# Designing an antibody against IS66 family transposase OrfD

The binder, an antibody Fv, covers a protruding loop and the neighbouring helices of IS66 family transposase OrfD from Oleiphilus messinensis. This surface combines exposed backbone, a cluster of aspartates and a hydrophobic patch. All structures here are computed, as is every verdict on whether an edit helps, harms or preserves binding.

Target sequence: MADKKAYQEWKTKAEQVRQISSDKKLARWQKAHLAGKALMGIDLNGLQSKHRRKFLNTISQINRILANYQLDSFDDYQKISEDELSEIIRLLKALTPP

Starting antibody: VH: QVHLQQSGAELMKPGASVKISCKATGYTLTDYKNEWVKQRPGHGLEWLGEIDPETGITHYNEKFKGKATFTTDTSSNTAYMQLSSLTSEDSAVYYCSRRSPTSFDDYWGQGTSVTVSS VL: DIVMTQATPSIPVTPGESVSISCRSNKSVSQIFGLYLLYWFLQRPGQSPRLLIFRVSNRASGVPDRFSGSGSGTAFTLRISRVEAADVGIYFCLQRDDGIATFGAGTKLELK

Predicted starting complex, target first:
């Protein structure tokens, strides 16, 4: 069943993603890493099935991009192409709560 | 062809230091991270750490901080590892390897045997 | 500190058999967007190690499709179908966490 705490956390993290994405002091690779890290902490079990699926579908799309890379530290994000970084950031920004 | 050539075997006294080289051919050293791995008989593989030659950023296995030091020389396309204050526990084969966040290949040197005798 | 355990130090096999090698951790292996940073290496006798599998289930270049990986969380498996003589050696799992790596103790695959 739905958990108000999980949706509140999602709202908080989505705002963090927007702030990270618009921070002009951050390079695009830093934005992708930090925004992804912010969203990974959300307890998906507290979400309704439809909203959990939206999360998982977005993560799956990002993972298809990342599957082409051996990422093992955050500075490895510097090796991802700018076009792919832009797509990751776009996908994370689109992951908004209801 | 990509190749990592390590320096030859070393016979060392306790308390000494040794510097092992890992010369890269077929690619530019600064394009890839360099890693170091230790293998003692009966102890399997131990990851010592890594260096990104482009940035100089290093990550060390905490167990080997102060023991191992990684450096690179971009003009000779060579990575180095120095082991300090040698003891018998440092007797092992040491490998260098190339890792890349954008490649599915890994390449390893042939290993360098270090023997510390009393 | 994360500890990677390969509970079986040696597995005898007959050519043509399938075998599974286990790797477990004392806490969840680090992940990027659900991709666990769990790797498998093979060291054949007298040779340097070679990457077989990256991020649980992805084969490295030149690795035959009879090698496959699976798992999540704290438990991971390397499966080798139709074992060949060239598969003899020691198999190591490795995890990575923000630039730091840890090997398992290894599992030796031997022909009977």
């Amino acid at each position: 069943m739905a958990d108000k705490k999980a949706y509140q956390e999602w709202k908080t993290k989505a705002e963090q993603v927007r702030q990270i994405s618009s921070d002009k002091k951050l390079a695009r690779w830093q934005k992708a890493h930090l925004a992804g890290k912010a969203l990974m902490g959300i307890d998906l079990n507290g979400l309704q099935s439809k909203h959990r699926r939206k999360f998982l579908n977005t993560i799956s799309q990002i993972n298809r991009i990342l599957a082409n890379y051996q990422l093992d530290s955050f500075d490895d994000y510097q090796k991802i192409s700018e076009d792919e970084l832009s797509e990751i950031i776009r996908l994370l920004k689109a992951l908004t709560p209801p | 062809q990509v190749h990592l050539q390590q320096s030859g075997a070393e016979l060392m006294k306790p308390g000494a230091s040794v510097k092992i080289s890992c010369k890269a051919t077929g690619y530019t050293l600064t394009d890839y991270k360099n890693e170091w791995v230790k293998q003692r008989p009966g102890h399997g593989l131990e990851w010592l750490g890594e260096i990104d030659p482009e940035t100089g950023i290093t990550h060390y296995n905490e167990k080997f901080k102060g023991k191992a030091t990684f450096t690179t020389d971009t003009s000779s396309n060579t990575a180095y590892m120095q082991l300090s204050s040698l003891t018998s526990e440092d007797s092992a084969v040491y490998y260098c390897s190339r890792r890349s966040p954008t490649s599915f290949d890994d390449y390893w040197g042939q290993g360098t045997s270090v023997t510390v005798s009393s | 500190d994360i500890v990677m355990t390969q509970a079986t130090p040696s597995i005898p096999v007959t050519p043509g058999e399938s075998v599974s090698i286990s790797c477990r951790s004392n806490k969840s292996v680090s992940q990027i967007f659900g991709l666990y940073l769990l790797y498998w290496f093979l060291q054949r006798p007298g040779q340097s190690p070679r990457l077989l599998i990256f991020r649980v289930s992805n084969r490295a270049s030149g690795v035959p499709d009879r090698f496959s990986g699976s798992g999540s969380g704290t438990a991971f498996t390397l499966r080798i179908s139709r074992v060949e003589a060239a598969d003899v050696g020691i198999y190591f799992c490795l995890q990575r966490d923000d630039g730091i790596a840890t090997f398992g103790a290894g599992t030796k695959l031997e022909l009977k």

Numbering runs sequentially along each chain. Each design is compared with the parent sequence, meaning the best one so far.

## 1. Heavy-chain F104V + light-chain R96D

Heavy-chain Phe104 rests against target Asn68, and light-chain Arg96 forms a salt bridge with target Asp72. Would F104V+R96D count as affinity maturation?

No, predicted affinity erodes, and no reliable bound structure emerges. An aspartate facing Asp72 probably repels it, but the edits' effects cannot be separated.

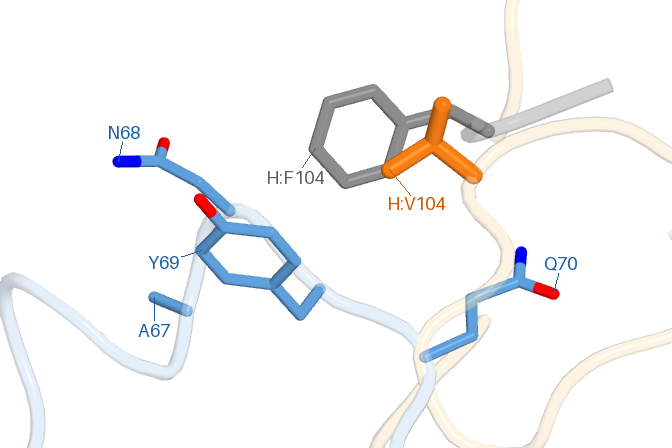
Heavy-chain F104V, laid onto the parent's pose near target Ala67 to Gln70, with the old side chain gray, the new orange and the target blue. Each close-up shows one of several predicted models, with close polar atoms joined by dashes; the text counts only contacts that most of the models share.

## 2. Light-chain L35Q

Leu35 lies against target Asn63. Does L35Q compromise recognition?

No, predicted recognition improves greatly, and this becomes the parent sequence. Gln35 keeps the same partner, while heavy-chain Phe104 gains contact with target Ala67. An amide may suit the polar asparagine better than leucine does, though no new hydrogen bond appears.

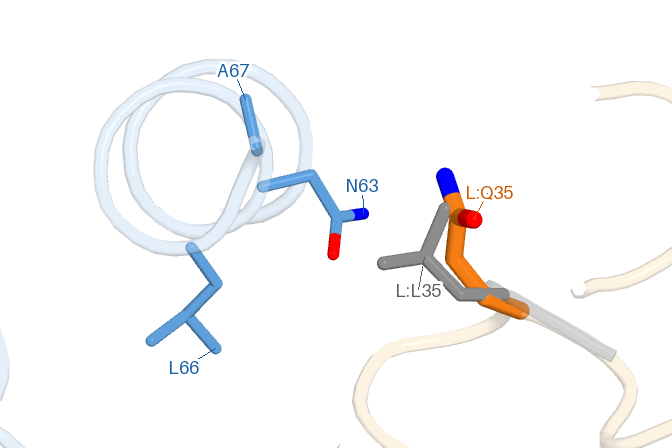
Light-chain L35Q beside target Asn63, Leu66 and Ala67.

## 3. Heavy-chain F104W

Phe104 covers target Ala67 through Gln70. Is F104W affinity-enhancing, affinity-reducing or neutral?

It is predicted to enhance affinity and is carried forward. Trp104 touches target Gln70 and hydrogen-bonds to the Ala67 backbone, and heavy-chain Ser103 gains a backbone bond with target Asn68. Some contacts elsewhere lapse, but indole probably helps by combining a broad ring with a hydrogen-bond donor.

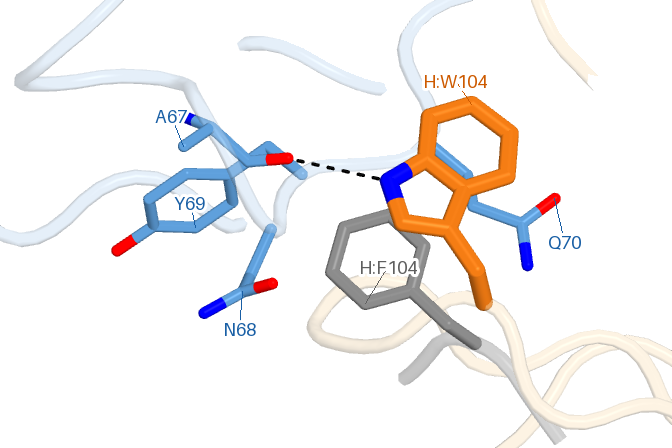
Heavy-chain F104W beside target Ala67 to Gln70.

## 4. Heavy-chain T102S

Thr102 sits against target Tyr69. Would switching to T102S improve our hit?

No, it is a major predicted setback. Ser102 only grazes target Asn68, and heavy-chain Ser103 loses its backbone bond to that residue. Threonine's methyl group may both meet the tyrosine and steady the binder's loop.

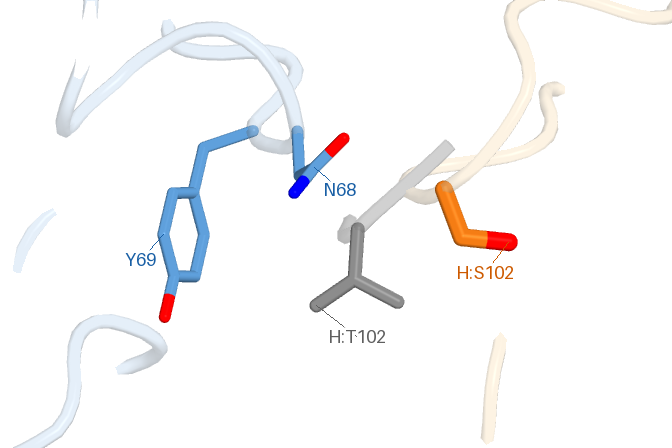
Heavy-chain T102S near target Asn68 and Tyr69.

## 5. Light-chain I32M

Ile32 contacts target Leu71 and Asp72. How does I32M stack up against the parent sequence?

It falls behind in predicted binding. Met32 keeps those partners and also reaches target Ser73 and Tyr77, so the contacts do not explain the loss. A more flexible side chain may cost more to hold still.

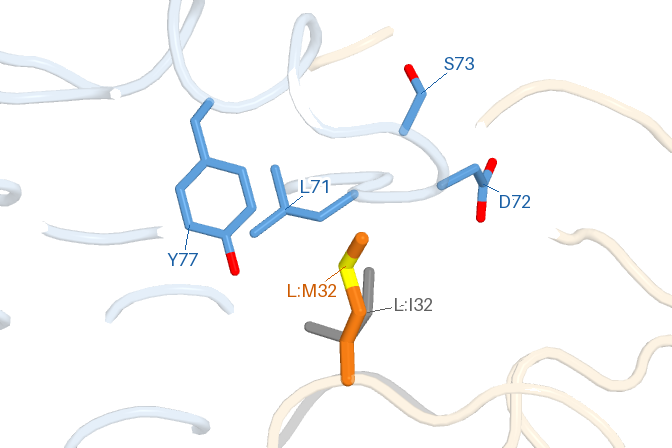
Light-chain I32M with target Leu71, Asp72, Ser73 and Tyr77.

## 6. Heavy-chain S100H

Ser100 hydrogen-bonds through its backbone to target Gln70. Would S100H mature affinity?

No, modelled affinity declines. The bond survives, but heavy-chain Pro101 loses target Lys79, and heavy-chain Thr102 shifts from target Tyr69 to Asn68. The bulkier histidine seems to displace its neighbours.

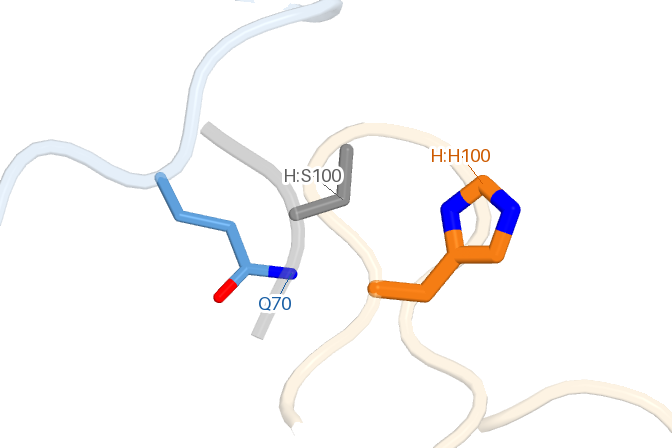
Heavy-chain S100H beside target Gln70.

## 7. Heavy-chain R99Y + light-chain L37V

Heavy-chain Arg99 hydrogen-bonds to target Gln70 and pairs with Asp72, which light-chain Leu37 also touches. Does R99Y+L37V compromise recognition?

Yes, severely in the prediction, which finds no dependable binding arrangement. Removing a positive charge beside an acidic surface is a plausible cause, though neither edit is tested alone.

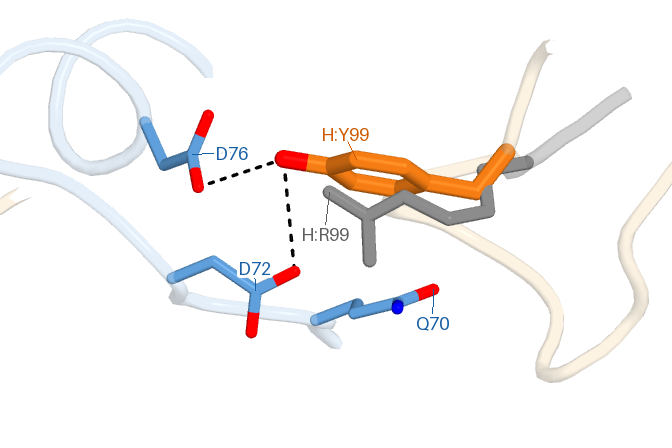
Heavy-chain R99Y near target Gln70, Asp72 and Asp76.

## 8. Light-chain F33L+G99N

Phe33 nestles among target Gly36, Met40, Ile62, Leu66 and Tyr77, with its backbone bonded to Asn63. Gly99 makes a backbone bond with target Asp72. Does F33L+G99N enhance affinity, reduce it or leave it alone?

Predicted affinity drops sharply, and the complex cannot be modelled with confidence. Leucine may underfill the patch, or asparagine may strain a backbone suited to glycine. This design cannot distinguish the two.

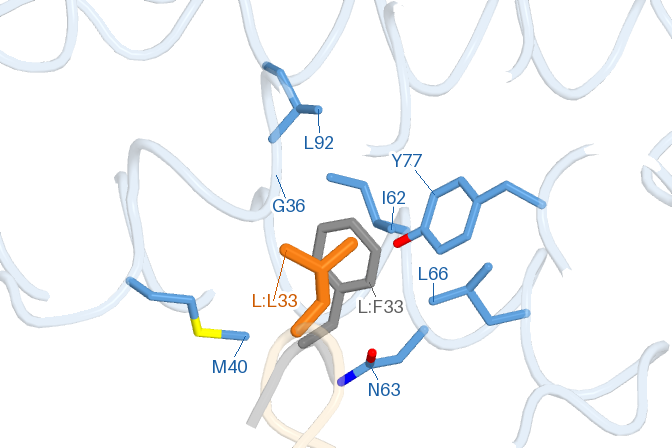
Light-chain F33L among target Gly36, Met40, Ile62, Asn63, Leu66, Tyr77 and Leu92.

## 9. Heavy-chain W104L

Trp104 bonds to the backbone of target Ala67 and leans on Gln70. Would adopting W104L improve our hit?

No, it is a large step back in computed binding. Leu104 contacts only target Asn68, and the backbone bond from heavy-chain Ser103 disappears. Together with design 3, this suggests that hydrophobicity cannot replace indole's breadth and hydrogen bond.

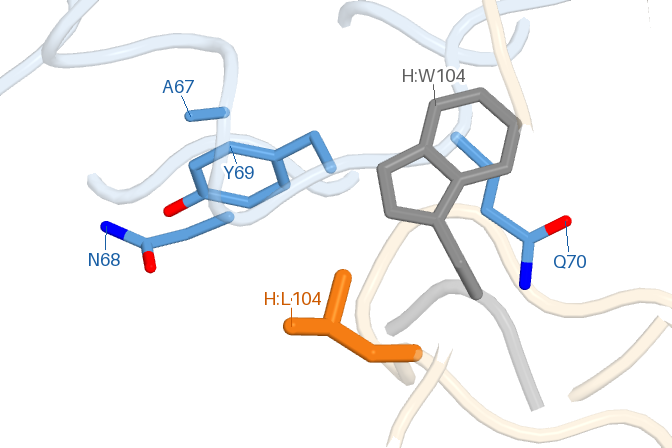
Heavy-chain W104L beside target Ala67 to Gln70.

## 10. Light-chain R96Y

Arg96 presses against target Asp72 in a salt bridge. How does R96Y compare with the parent sequence?

It trails far behind in predicted binding, with no trustworthy docked structure. Tyrosine offers bulk and a hydroxyl but no charge, so the salt bridge probably matters, consistent with design 1.

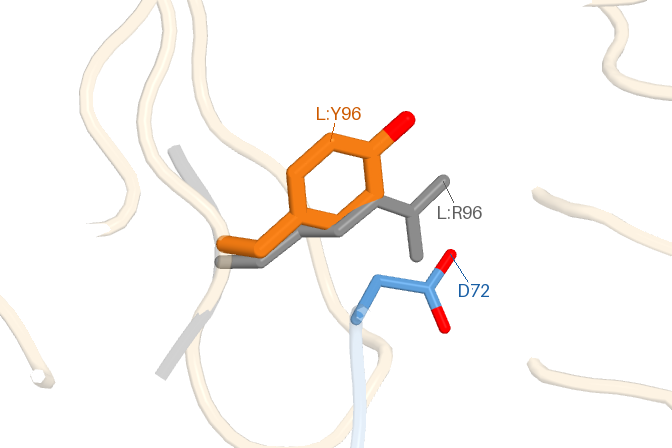
Light-chain R96Y near target Asp72.

## 11. Heavy-chain P101S

Pro101 shares a backbone hydrogen bond with target Gln70 and touches Lys79. Is P101S an affinity-maturing edit?

No, expected affinity weakens. Ser101 keeps the bond but loses Lys79, while heavy-chain Ser103 and Trp104 lose their bonds to the target backbone. Proline's rigidity probably keeps this stretch aligned.

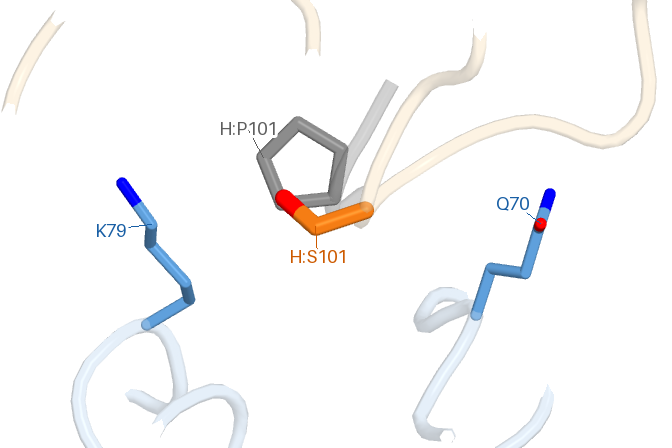
Heavy-chain P101S with target Gln70 and Lys79.

## 12. Light-chain F33L

Phe33 fills the hydrophobic patch around target Met40, Ile62 and Leu66. Does F33L by itself compromise recognition?

Yes, predicted recognition suffers greatly. Leu33 keeps the bond to target Asn63 and touches Gly36, Ile59 and Ile62, but loses Met40, Leu66 and Tyr77. The ring appears necessary to span the patch. This edit could account for design 8, leaving the effect of G99N unknown.

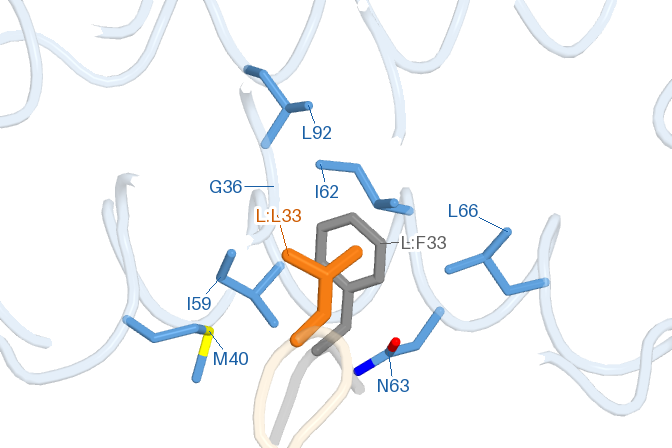
Light-chain F33L among target Gly36, Met40, Ile59, Ile62, Asn63, Leu66 and Leu92.

## 13. Heavy-chain P101T + light-chain I32Y

Heavy-chain Pro101 engages target Gln70 and Lys79, while light-chain Ile32 meets target Leu71 and Asp72. Is P101T+I32Y enhancing, reducing or neutral for affinity?

It is strongly affinity-reducing in the model. Those contacts all persist, and Tyr32 adds a bond to the backbone of target Ser73, so they offer no explanation. Both positions have already fared worse when edited singly, and either could contribute.

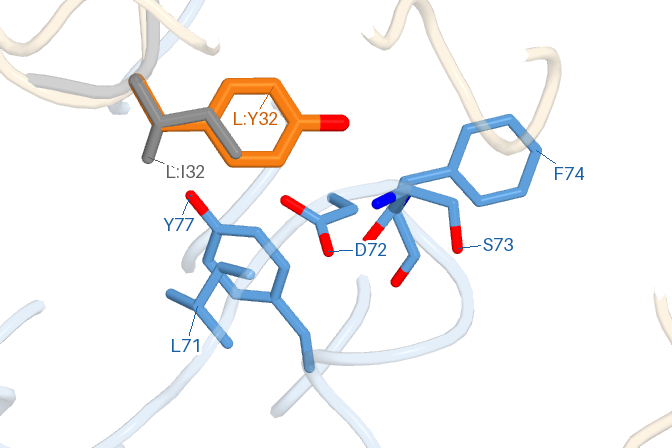
Light-chain I32Y beside target Leu71 to Phe74 and Tyr77.

## 14. Heavy-chain S100G + light-chain L37I

Heavy-chain Ser100 bonds through its backbone to target Gln70, and light-chain Leu37 abuts target Asp72. Would moving to S100G+L37I improve our hit?

Yes, it is a predicted improvement and becomes the parent sequence. Gly100 retains the bond, while Ile37 only brushes target Leu71 and Asp72. Heavy-chain Lys33 and His59 gain polar contacts with target Asp75, and heavy-chain Glu50 no longer crowds the like-charged Asp72. The interface may settle into a better electrostatic fit, but neither edit can take sole credit.

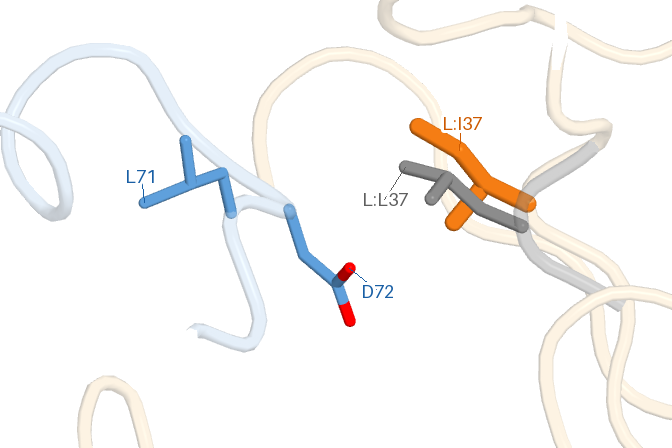
Light-chain L37I near target Leu71 and Asp72.

## 15. Light-chain Y39V

Tyr39 hydrogen-bonds to target Gln70 and Asp72. Where does Y39V stand against the parent sequence?

Its predicted binding is far behind. Val39 makes no lasting contact with the target, presumably because it lacks tyrosine's reach and hydroxyl.

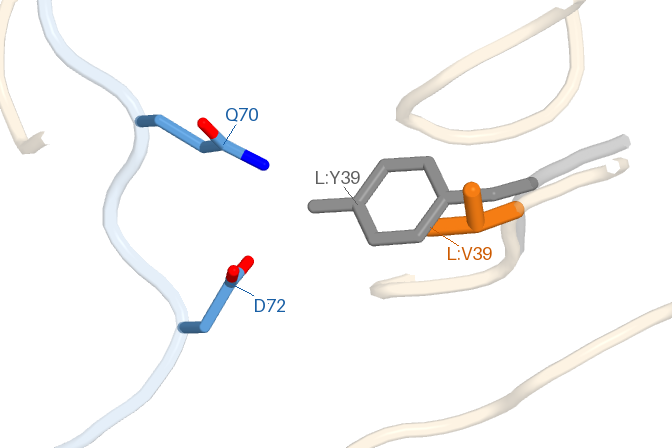
Light-chain Y39V near target Gln70 and Asp72.

## 16. Heavy-chain T55N

Thr55 skims target Gln78. Would T55N qualify as maturation?

No, predicted affinity stays about flat, and the parent sequence is retained. Asn55 lightly touches target Gln78 and Lys79, probably too peripherally to matter.

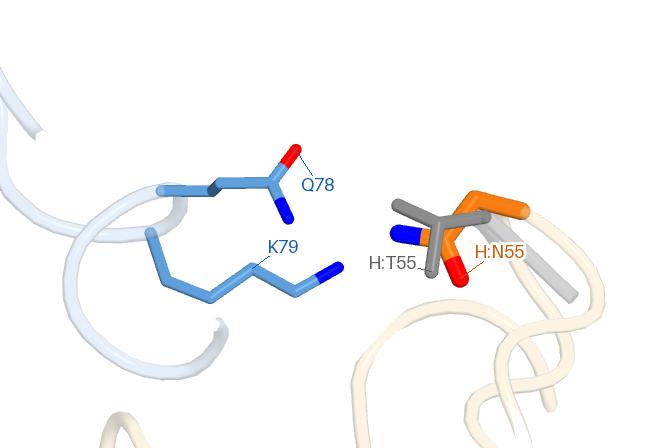
Heavy-chain T55N near target Gln78 and Lys79.

## What does this target want from a binder?

Design 14 is the overall best, carrying heavy-chain S100G+F104W and light-chain L35Q+L37I. Its interface is modelled with confidence, and its predicted binding is far better than the starting antibody's.

Final antibody: VH: QVHLQQSGAELMKPGASVKISCKATGYTLTDYKNEWVKQRPGHGLEWLGEIDPETGITHYNEKFKGKATFTTDTSSNTAYMQLSSLTSEDSAVYYCSRRGPTSWDDYWGQGTSVTVSS VL: DIVMTQATPSIPVTPGESVSISCRSNKSVSQIFGQYILYWFLQRPGQSPRLLIFRVSNRASGVPDRFSGSGSGTAFTLRISRVEAADVGIYFCLQRDDGIATFGAGTKLELK

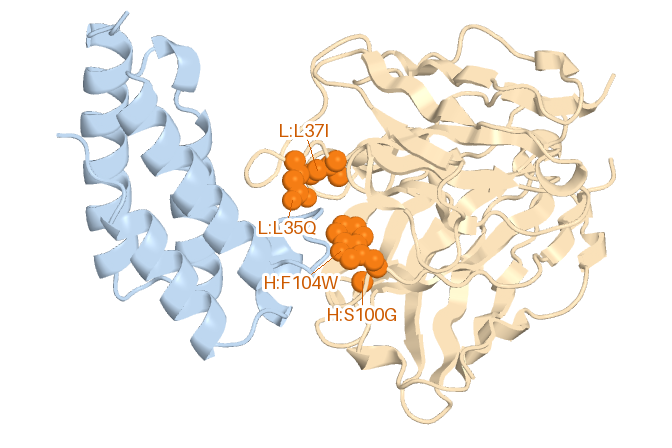
The final complex, with the target pale blue, the binder pale orange and side chains that differ from the start as orange spheres.

Along the target's Ala67 to Gln70 stretch, the predictions favor tryptophan at heavy-chain 104, with heavy-chain Pro101 and Thr102 apparently positioning the backbone for hydrogen bonding. Heavy-chain 100 seems best kept small, though glycine is tested only alongside light-chain Ile37.

At the target's aspartates, they favor positive charges and hydrogen-bond donors. Light-chain Arg96 and Tyr39 hold Asp72, supported by light-chain Arg55, while heavy-chain Lys33 and Arg99 pair with Asp76. On the helices, they favor the ring of light-chain Phe33 in the hydrophobic patch and polar light-chain Gln35 beside target Asn63.

The predictions discourage removing positive charge near Asp72, trading the aromatic anchors for smaller aliphatic residues, and enlarging light-chain Ile32, even when doing so adds contacts.